The target is a RelE/ParE family toxin of a type II toxin-antitoxin system from Euryarchaeota. Its site mixes strand and helix, with charged and hydrophobic side chains close together. A binder, here a 120-residue nanobody, has to cover this surface while making up for the water it strips from polar groups.

Target sequence: MGRYNIEYTEIADRHLNIIKRRDGDYLSKIIDKIDFCLGEHLFDHIQQCNKKKLKGKKNTHRLHVQRKYTVFYTISDAEQNTSVVVHMVMDYKTAHKRYSHIDL

Starting nanobody: QGQLVESGGGLVQPGGSLRLSCADAGSLFIIYTLGWYRQAPGKERELVARIGNNGRTDYADFVKGRFTISRDNAKSTLYLQMNSLKPEDTAMYYCAKSYSWNPETGRPYWGQGTRVTVSA

This is the structural model for those sequences.
């Protein structure tokens, strides 16, 4: 049971379904990393949780899942409750090329 | 995204119990916030209970400890245990899944509903 709610956008759901079809064995690693690094340790600096706020963005963050996938998320503090919104999940190389164009 | 199918509704006497089930044929059950809603004739659909993908639960005030929401991610099934049923609980009960804990920011997918009737 995680400390923070994790919400997924329609785009993120679509991305995860694509990953399930193409790379299904890896999907569980992505979900486990999201749950652990964002659900339990959102603000903790833990070595296995490669998280970073994107430069020049107000609320755009990313989590690397090894060097294979990147999770883009925002942090919501609405109504005295902190939650995480996962917006996109894409392969590592594509994500790296798109950092300047992603402003959530 | 799949289909949501409710079951377990029926006719029960006041004070009785029912267990509703909602099976999700979809592929990513574990990422969704799940909820039970109800709608009595002539009334607006209202939240009964919701459960997040992290296991956090939230209940409407009228539940007052009588209902318990739970989820079984291995079976992709959502449950609502309803105890101490009252005539005012009579309604169509719908399960919903949503990307978001807050239904105002999500676009929930709905089941077709199961009827619960509580009468002497």
């Amino acid at each position: 049971m995680g400390r923070y709610n994790i919400e997924y956008t329609e785009i993120a759901d679509r991305h995860l379904n694509i990953i399930k079809r193409r790379d299904g064995d890896y999907l569980s690693k992505i979900i486990d990393k999201i749950d652990f690094c964002l659900g339990e340790h959102l603000f903790d600096h833990i070595q296995q949780c490669n998280k970073k706020k994107l430069k020049g963005k107000k609320n755009t963050h990313r989590l690397h899942v090894q060097r294979k996938y990147t999770v883009f998320y925002t942090i919501s503090d609405a109504e005295q409750n902190t939650s995480v919104v996962v917006h996109m999940v894409m392969d590592y190389k594509t994500a790296h090329k798109r950092y300047s164009h992603i402003d959530l | 995204q799949g289909q949501l199918v409710e079951s377990g509704g029926g006719l029960v006497q006041p004070g009785g119990s029912l267990r509703l089930s909602c099976a999700d044929a979809g592929s990513l059950f574990i990422i969704y916030t799940l909820g039970w809603y109800r709608q009595a004739p002539g009334k607006e659909r209202e939240l009964v209970a919701r459960i997040g993908n992290n296991g956090r639960t939230d209940y409407a005030d009228f539940v007052k400890g009588r209902f318990t929401i739970s989820r079984d991610n291995a079976k992709s099934t959502l449950y609502l245990q309803m105890n101490s049923l009252k005539p005012e609980d009579t309604a169509m009960y719908y399960c919903a899944k949503s990307y978001s804990w807050n239904p105002e920011t999500g676009r929930p997918y709905w089941g077709q509903g199961t009827r619960v009737t509580v009468s002497a």

All structures and binding effects below are computed rather than measured, and could be mistaken. Residues are numbered sequentially along each chain, not by an antibody scheme.

## Step 1: Y32E

The starting nanobody is the first working design. Its Tyr32, in CDR1, hydrogen-bonds to target Asp13. Introducing Y32E sharply lowers predicted affinity. The variant cannot be placed reliably on the target, but a likely cause is repulsion between the new carboxylate and that of Asp13.

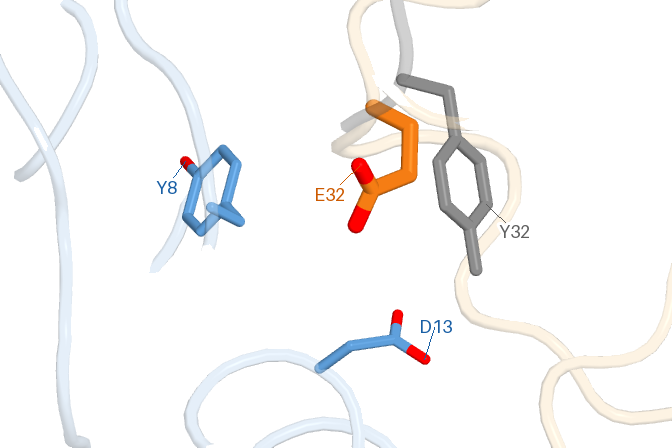
Y32E near target Tyr8 and Asp13, with the old side chain gray, the new one orange and target residues blue. The close-ups each come from a single predicted structure, whose polar contacts are dashed; only those that persist from model to model count as bonds in the text.

## Step 2: S100A, P103G

In CDR3, Ser100 hydrogen-bonds to target Glu7, while Pro103 has no lasting contact. Swap in S100A and P103G and the nanobody ends up a weaker predicted binder. No dependable complex emerges. Losing the hydroxyl or loosening the loop could be responsible, and this step cannot separate them.

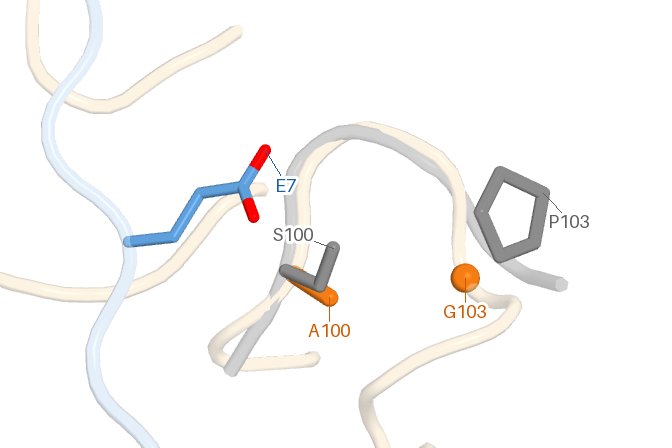
S100A and P103G with target Glu7.

## Step 3: I30R, Y32H, S100A

Binder Ile30 rests against target Ile31, while Tyr32 and Ser100 hydrogen-bond to target Asp13 and Glu7. The complex with the I30R, Y32H, S100A variant is predicted to be tighter, and this becomes the working design.

Arg30 keeps the contact with target Ile31 and adds salt bridges to target Asp32 and Asp35. His32 retains the bond to Asp13, Ala100 lies against Glu7, and binder Trp101 eases off target Asn5. Arginine's long aliphatic stem and charged tip plausibly suit a hydrophobic spot bordered by acids, though the gain belongs to all three substitutions together.

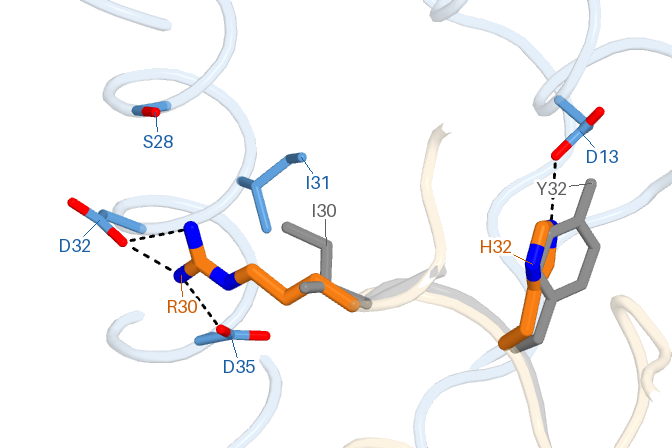
I30R and Y32H with target Asp13, Ser28, Ile31, Asp32 and Asp35.

## Step 4: I31Q, G55Y, R56Y

Binder Ile31 sits against target Tyr8 and Ile31. In CDR2, Gly55 and Arg56 graze target Met1, and Arg56 also skims target Asn5 and Asn81. Predicted affinity after I31Q, G55Y and R56Y: greatly reduced. The binding geometry is uncertain. A polar amide may fit the hydrophobic patch poorly, or the two tyrosines may crowd CDR2.

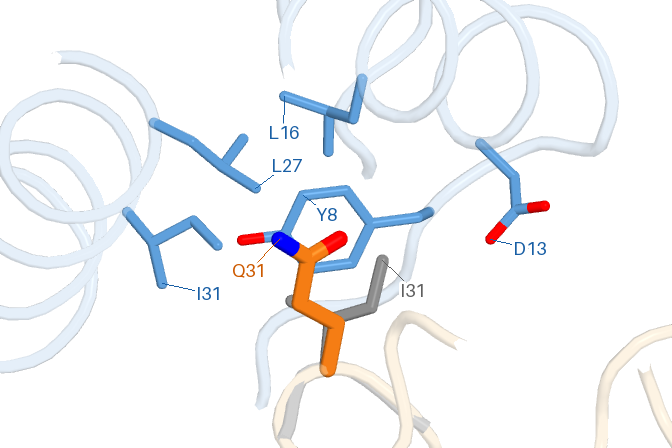
I31Q, with the variant laid onto the earlier design's pose, beside target Tyr8, Asp13, Leu16, Leu27 and Ile31.

## Step 5: W101I, P103G

Binder Trp101 only brushes target Asn5 and Glu7, and Pro103 has no regular partner. Introducing W101I and P103G raises predicted affinity, and both are carried forward.

Neither new residue holds a target contact. Elsewhere, binder Tyr109 gains a hydrogen bond to target Glu10, and Arg30 loses its bridge to target Asp35. The benefit may be indirect, through a resettling of CDR3. Both substitutions from step 2 are now in the working design, so their effect seems to depend on context.

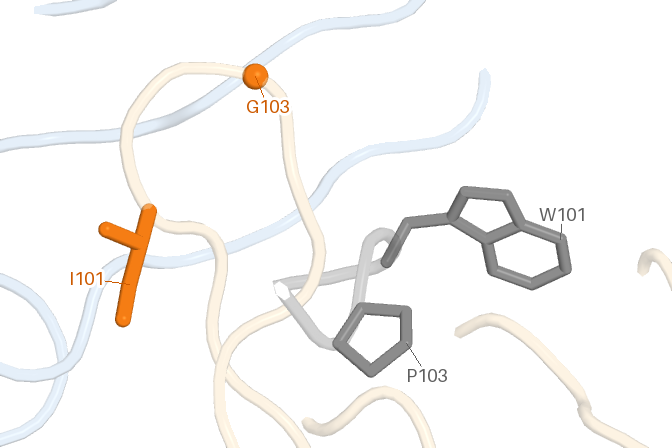
W101I and P103G, with the old binder laid onto the new pose and no target residue close enough to draw.

## Step 6: S27Q, Y99N, Y109V

Binder Ser27 hydrogen-bonds to target Asn17 and touches Lys20. Binder Tyr99 lies across target Thr9, Glu10 and Asp13, bonding to the last, while Tyr109 leans on and bonds to Glu10. Swap in S27Q, Y99N and Y109V and predicted binding ends up weaker.

Gln27 makes only glancing contact, Asn99 reaches just Glu10, and Val109 disengages. Binder Arg30 regains target Asp35 and Asn54 bonds to target Asn5, but these apparently do not repay the lost aromatic surface and hydrogen bonds.

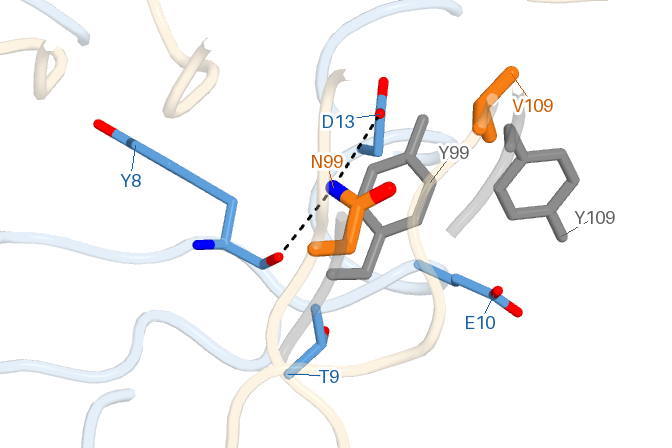
Y99N and Y109V with target Tyr8, Thr9, Glu10 and Asp13.

## Step 7: R30I, H32Y, R56N

Binder Arg30 engages target Ile31 and Asp32, His32 bonds to target Asp13, and Arg56 bonds to the backbone of target Arg3. The modelled complex with the R30I, H32Y, R56N variant is far less tight than with the working design.

Tyr32 still bonds to Asp13, but Ile30 and Asn56 have no stable partners, and binder Leu28 leaves target Leu27. The lost arginine contacts are the likeliest cause, though neither is isolated.

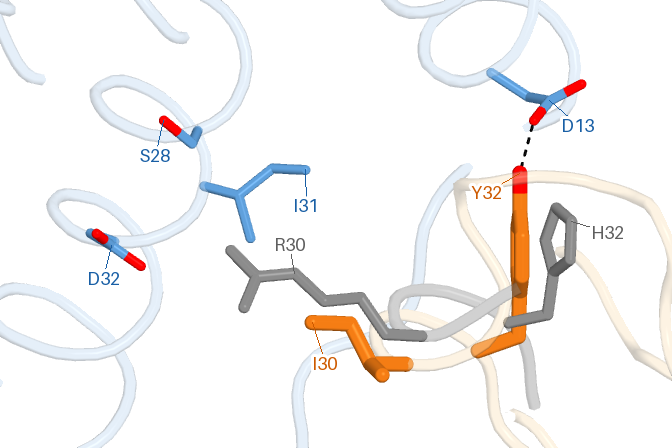
R30I and H32Y with target Asp13, Ser28, Ile31 and Asp32.

## Step 8: I31Q

Binder Ile31 still nestles against target Tyr8 and Ile31. Predicted affinity after I31Q alone: greatly reduced. There is no trustworthy structure to inspect, but this patch probably needs a nonpolar partner, since burying an unpaired amide is costly. This substitution could by itself account for step 4.

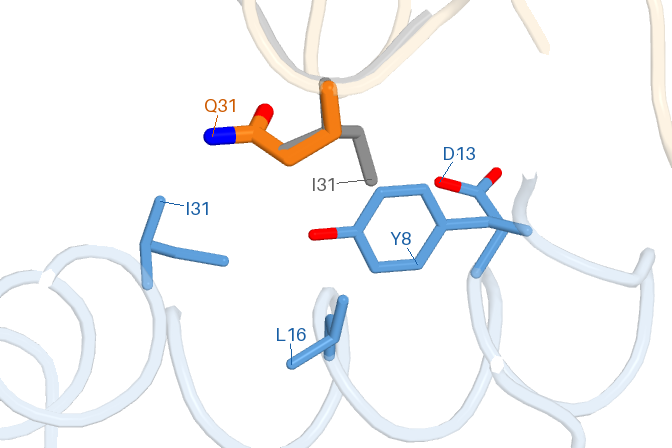
I31Q with target Tyr8, Asp13, Leu16 and Ile31.

## Step 9: S27N, L28G, N54V, Y99N

Binder Ser27 meets target Asn17 and Lys20, and Leu28 covers target Leu16, Asn17 and Leu27. Asn54 touches target Asn5, and Tyr99 spans target Thr9, Glu10 and Asp13. Introducing S27N, L28G, N54V and Y99N steeply lowers predicted affinity. No clear binding mode remains. Removing both the leucine side chain and the tyrosine ring plausibly costs too much buried surface, but blame cannot be divided.

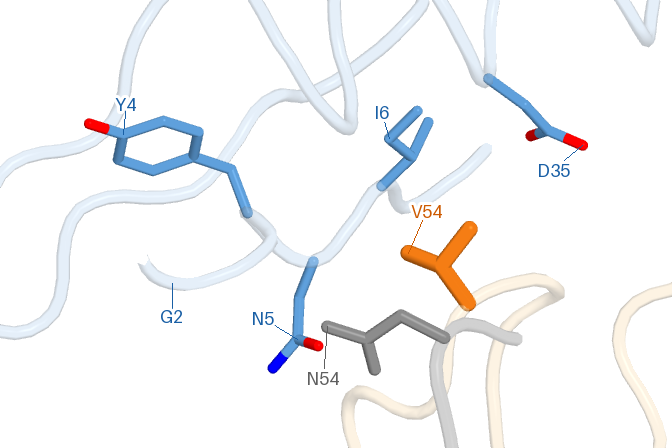
N54V with target Gly2, Tyr4, Asn5, Ile6 and Asp35.

## Step 10: S27Y, H32G, G52A, R56K

Binder Ser27, His32 and Arg56 hydrogen-bond to target Asn17, Asp13 and the Arg3 backbone, respectively, and Gly52 skims target Asn5. Swap in S27Y, H32G, G52A and R56K and the nanobody is expected to bind more weakly.

Those bonds vanish, as does one from binder Asn53 to the backbone of target Ile6. Tyr27 lies against Asp13, Gly32 and Ala52 graze the target, and Lys56 is unengaged. Binder Ile31 shifts from target Ile31 toward Asp13 and Leu16. Although Arg30 recovers target Asp35, the lost hydrogen bonds probably matter more.

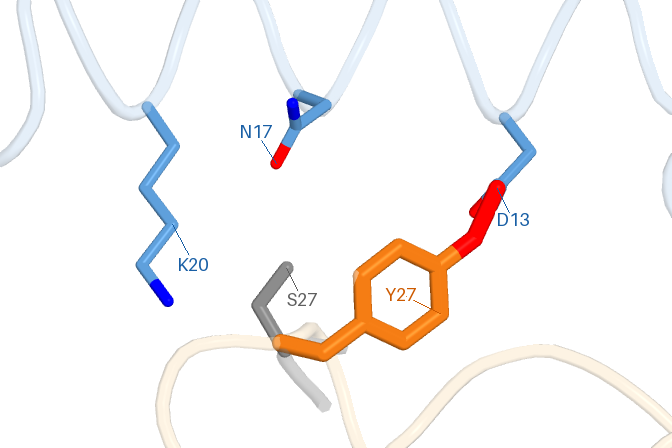
S27Y with target Asp13, Asn17 and Lys20.

## Step 11: N53L

Binder Asn53 touches target Ile6 and hydrogen-bonds to its backbone. The complex with the N53L variant is predicted to hold far less tightly than with the working design.

Leu53 contacts target Ile6 and Tyr8, but the bond is gone, and CDR1 loses contact with target Lys20 and Leu27. New polar links to target Asn5, Glu7 and Asp35 do not compensate. Leucine likely covers a strand backbone group without satisfying it.

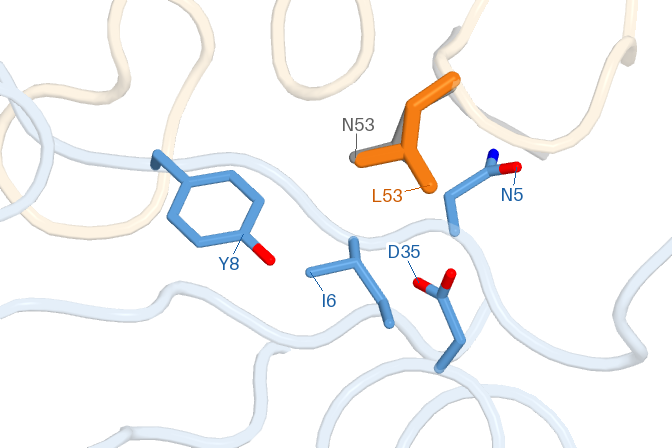
N53L with target Asn5, Ile6, Tyr8 and Asp35.

## Step 12: R30I, G52A, R56I

Binder Arg30 contacts target Ile31 and Asp32, Gly52 brushes target Asn5, and Arg56 bonds to the backbone of target Arg3. Computed affinity after R30I, G52A and R56I: reduced.

Ile30 scarcely reaches target Ile31, Ala52 stays marginal, Ile56 has no lasting contact, and CDR1 packing shifts. As in step 7, both arginines go together, suggesting that their polar contacts matter without showing which matters more.

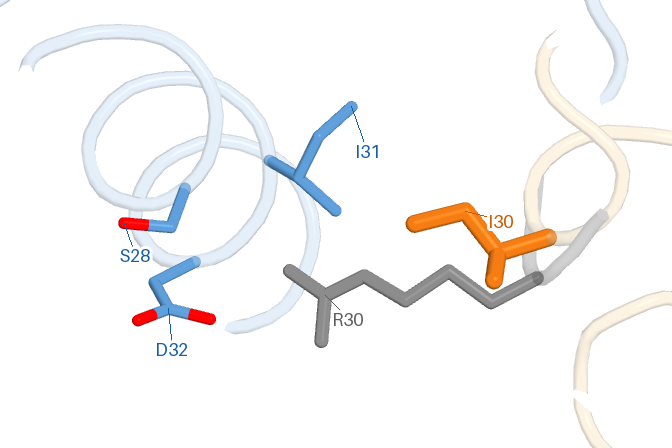
R30I with target Ser28, Ile31 and Asp32.

## Step 13: N53S, R56N, E104T, R107K

Binder Asn53 and Arg56 bond to the target backbone at Ile6 and Arg3, while Glu104 and Arg107 in CDR3 have no consistent partners. Introducing N53S, R56N, E104T and R107K raises predicted affinity, and all four join the working design.

Ser53 keeps the Ile6 bond, Asn56 bonds to the backbone of target Gly2, and Thr104 and Lys107 remain unengaged. Binder Arg30 regains target Asp35, and binder Ile31 adds target Asp13 and Leu16, although CDR1 lets go of target Lys20 and Leu27. The smaller serine may allow better seating, but no substitution is isolated. That Arg56 can be replaced points toward Arg30 as the costlier loss in steps 7 and 12.

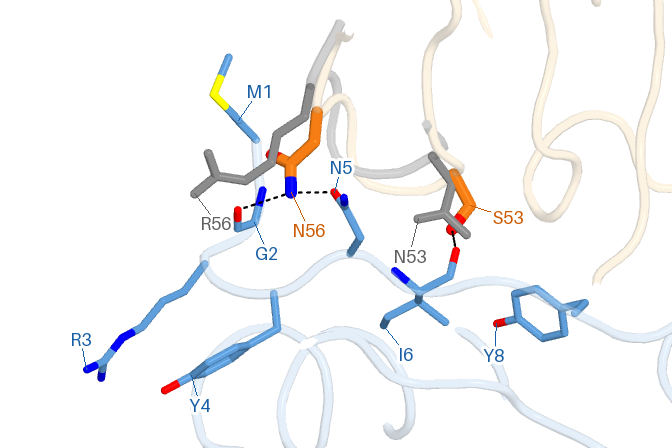
R56N and N53S with target Met1 through Ile6, and Tyr8.

## Step 14: N54L

Binder Asn54 touches target Gly2 and hydrogen-bonds to the backbone there and at Tyr4. Swap in N54L and the nanobody ends up a stronger predicted binder, so the substitution is kept.

Leu54 lies against target Arg3, Ile6 and Asp35, and its backbone bonds to Arg3. Binder Asn56 moves its bond to the Arg3 backbone, Ser27 regains target Lys20, and binder Ile31 loses target Leu16. The added nonpolar packing between strand and helix probably pays because, unlike at position 53, the binder's main chain still supplies a hydrogen bond.

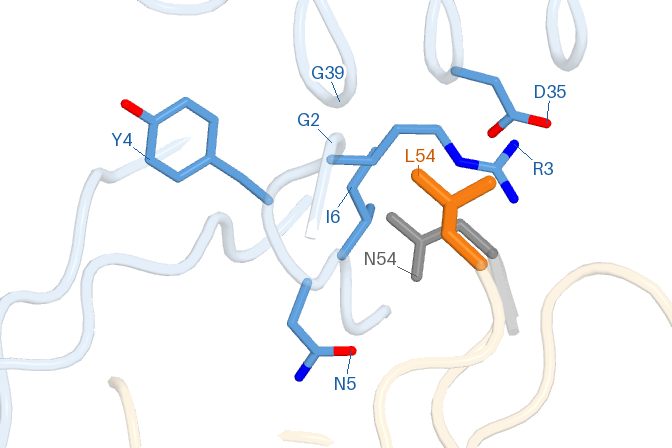
N54L with target Gly2 through Ile6, Asp35 and Gly39.

## Step 15: L54N, N56G, D58N, N102D

Binder Leu54 contacts target Arg3, Ile6 and Asp35, and Asn56 bonds to target Arg3 and touches Asn5. Binder Asp58 and Asn102 make no persistent contact. The complex with the L54N, N56G, D58N, N102D variant is predicted to be looser than with the working design.

Asn54 returns to target Gly2 and Tyr4, Gly56 only grazes target Met1, and the other two stay unengaged. Losing the leucine packing and the Asn56 contacts is the likely cost.

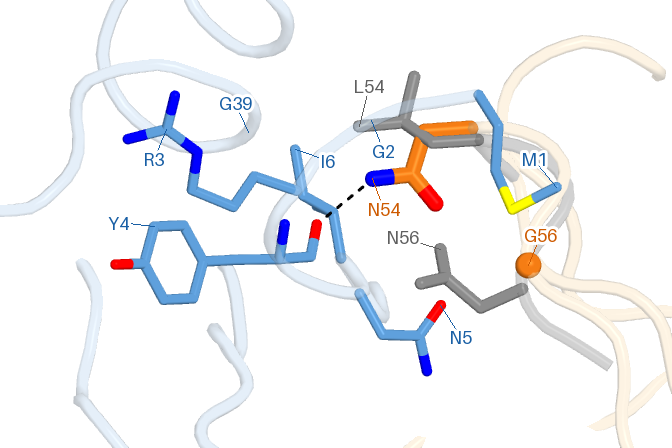
L54N and N56G with target Met1 through Ile6, and Gly39.

## Step 16: S53N, L54N, N102D, P108L

Binder Ser53 bonds to the backbone of target Ile6, and Leu54 sits among target Arg3, Ile6 and Asp35. Binder Asn102 and Pro108 lack regular partners. Predicted affinity after S53N, L54N, N102D and P108L: reduced.

Asn53 keeps the backbone bond, Asn54 meets target Gly2 and Asn5, Asp102 brushes target Val85, and Leu108 is unengaged. The binder gains polar links to target Glu7 and Glu10, but its Arg30 loses the Asp35 bridge, its Ile31 leaves Asp13, and its Asn56 loses the Arg3 bond. Given step 14, removing Leu54 probably contributes.

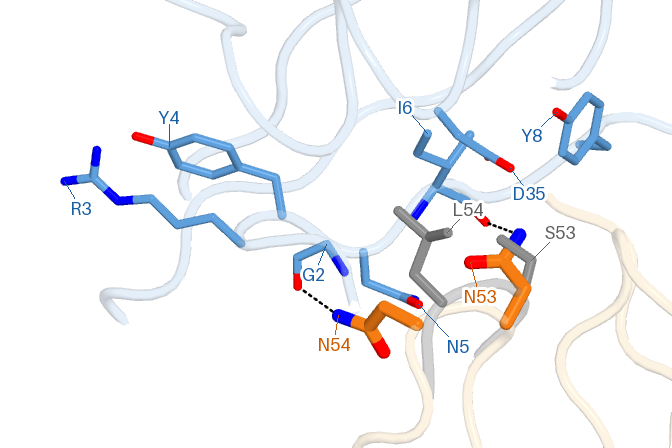
L54N and S53N with target Gly2 through Ile6, Tyr8 and Asp35.

## What the predictions favor

The best design is that of step 14, with a confidently modelled interface and much stronger predicted binding than the start. It carries I30R, Y32H, N53S, N54L, R56N, S100A, W101I, P103G, E104T and R107K.

Final sequence: QGQLVESGGGLVQPGGSLRLSCADAGSLFRIHTLGWYRQAPGKERELVARIGSLGNTDYADFVKGRFTISRDNAKSTLYLQMNSLKPEDTAMYYCAKSYAINGTTGKPYWGQGTRVTVSA

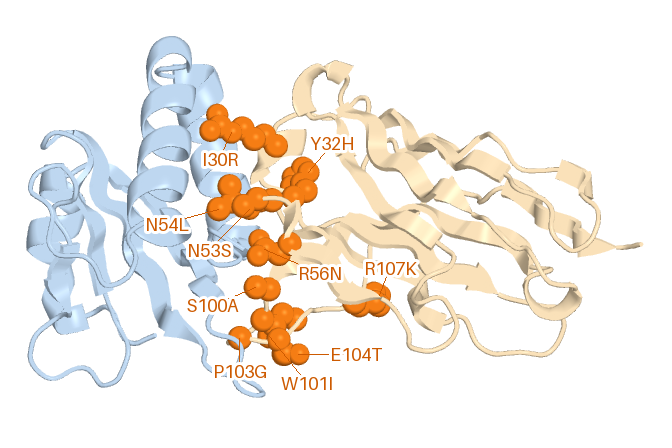
The whole final complex, target pale blue and binder pale orange, with side chains that differ from the start as orange spheres.

Against the target's helices, the predictions favor a CDR1 with arginine at 30, reaching target Asp32 and Asp35, and a hydrophobic residue at 31, against target Tyr8 and Ile31. Binder Ser27 and Leu28 extend the contact to target Leu16, Asn17 and Lys20.

Along the target's N-terminal stretch, they favor compact hydrogen-bonding side chains at binder positions 53 and 56, paired with target backbone, and leucine at 54. In CDR3 they favor tyrosines at 99 and 109 around target Glu10 and Asp13, with the small Ala100 pairing backbone to backbone with target Tyr8, though this evidence comes only from combined substitutions.

The clearest things to avoid, each a large predicted loss alone, are an acid at binder position 32 facing target Asp13, a polar amide at 31, and a hydrophobic side chain at 53 that gives up the bond to the target's backbone.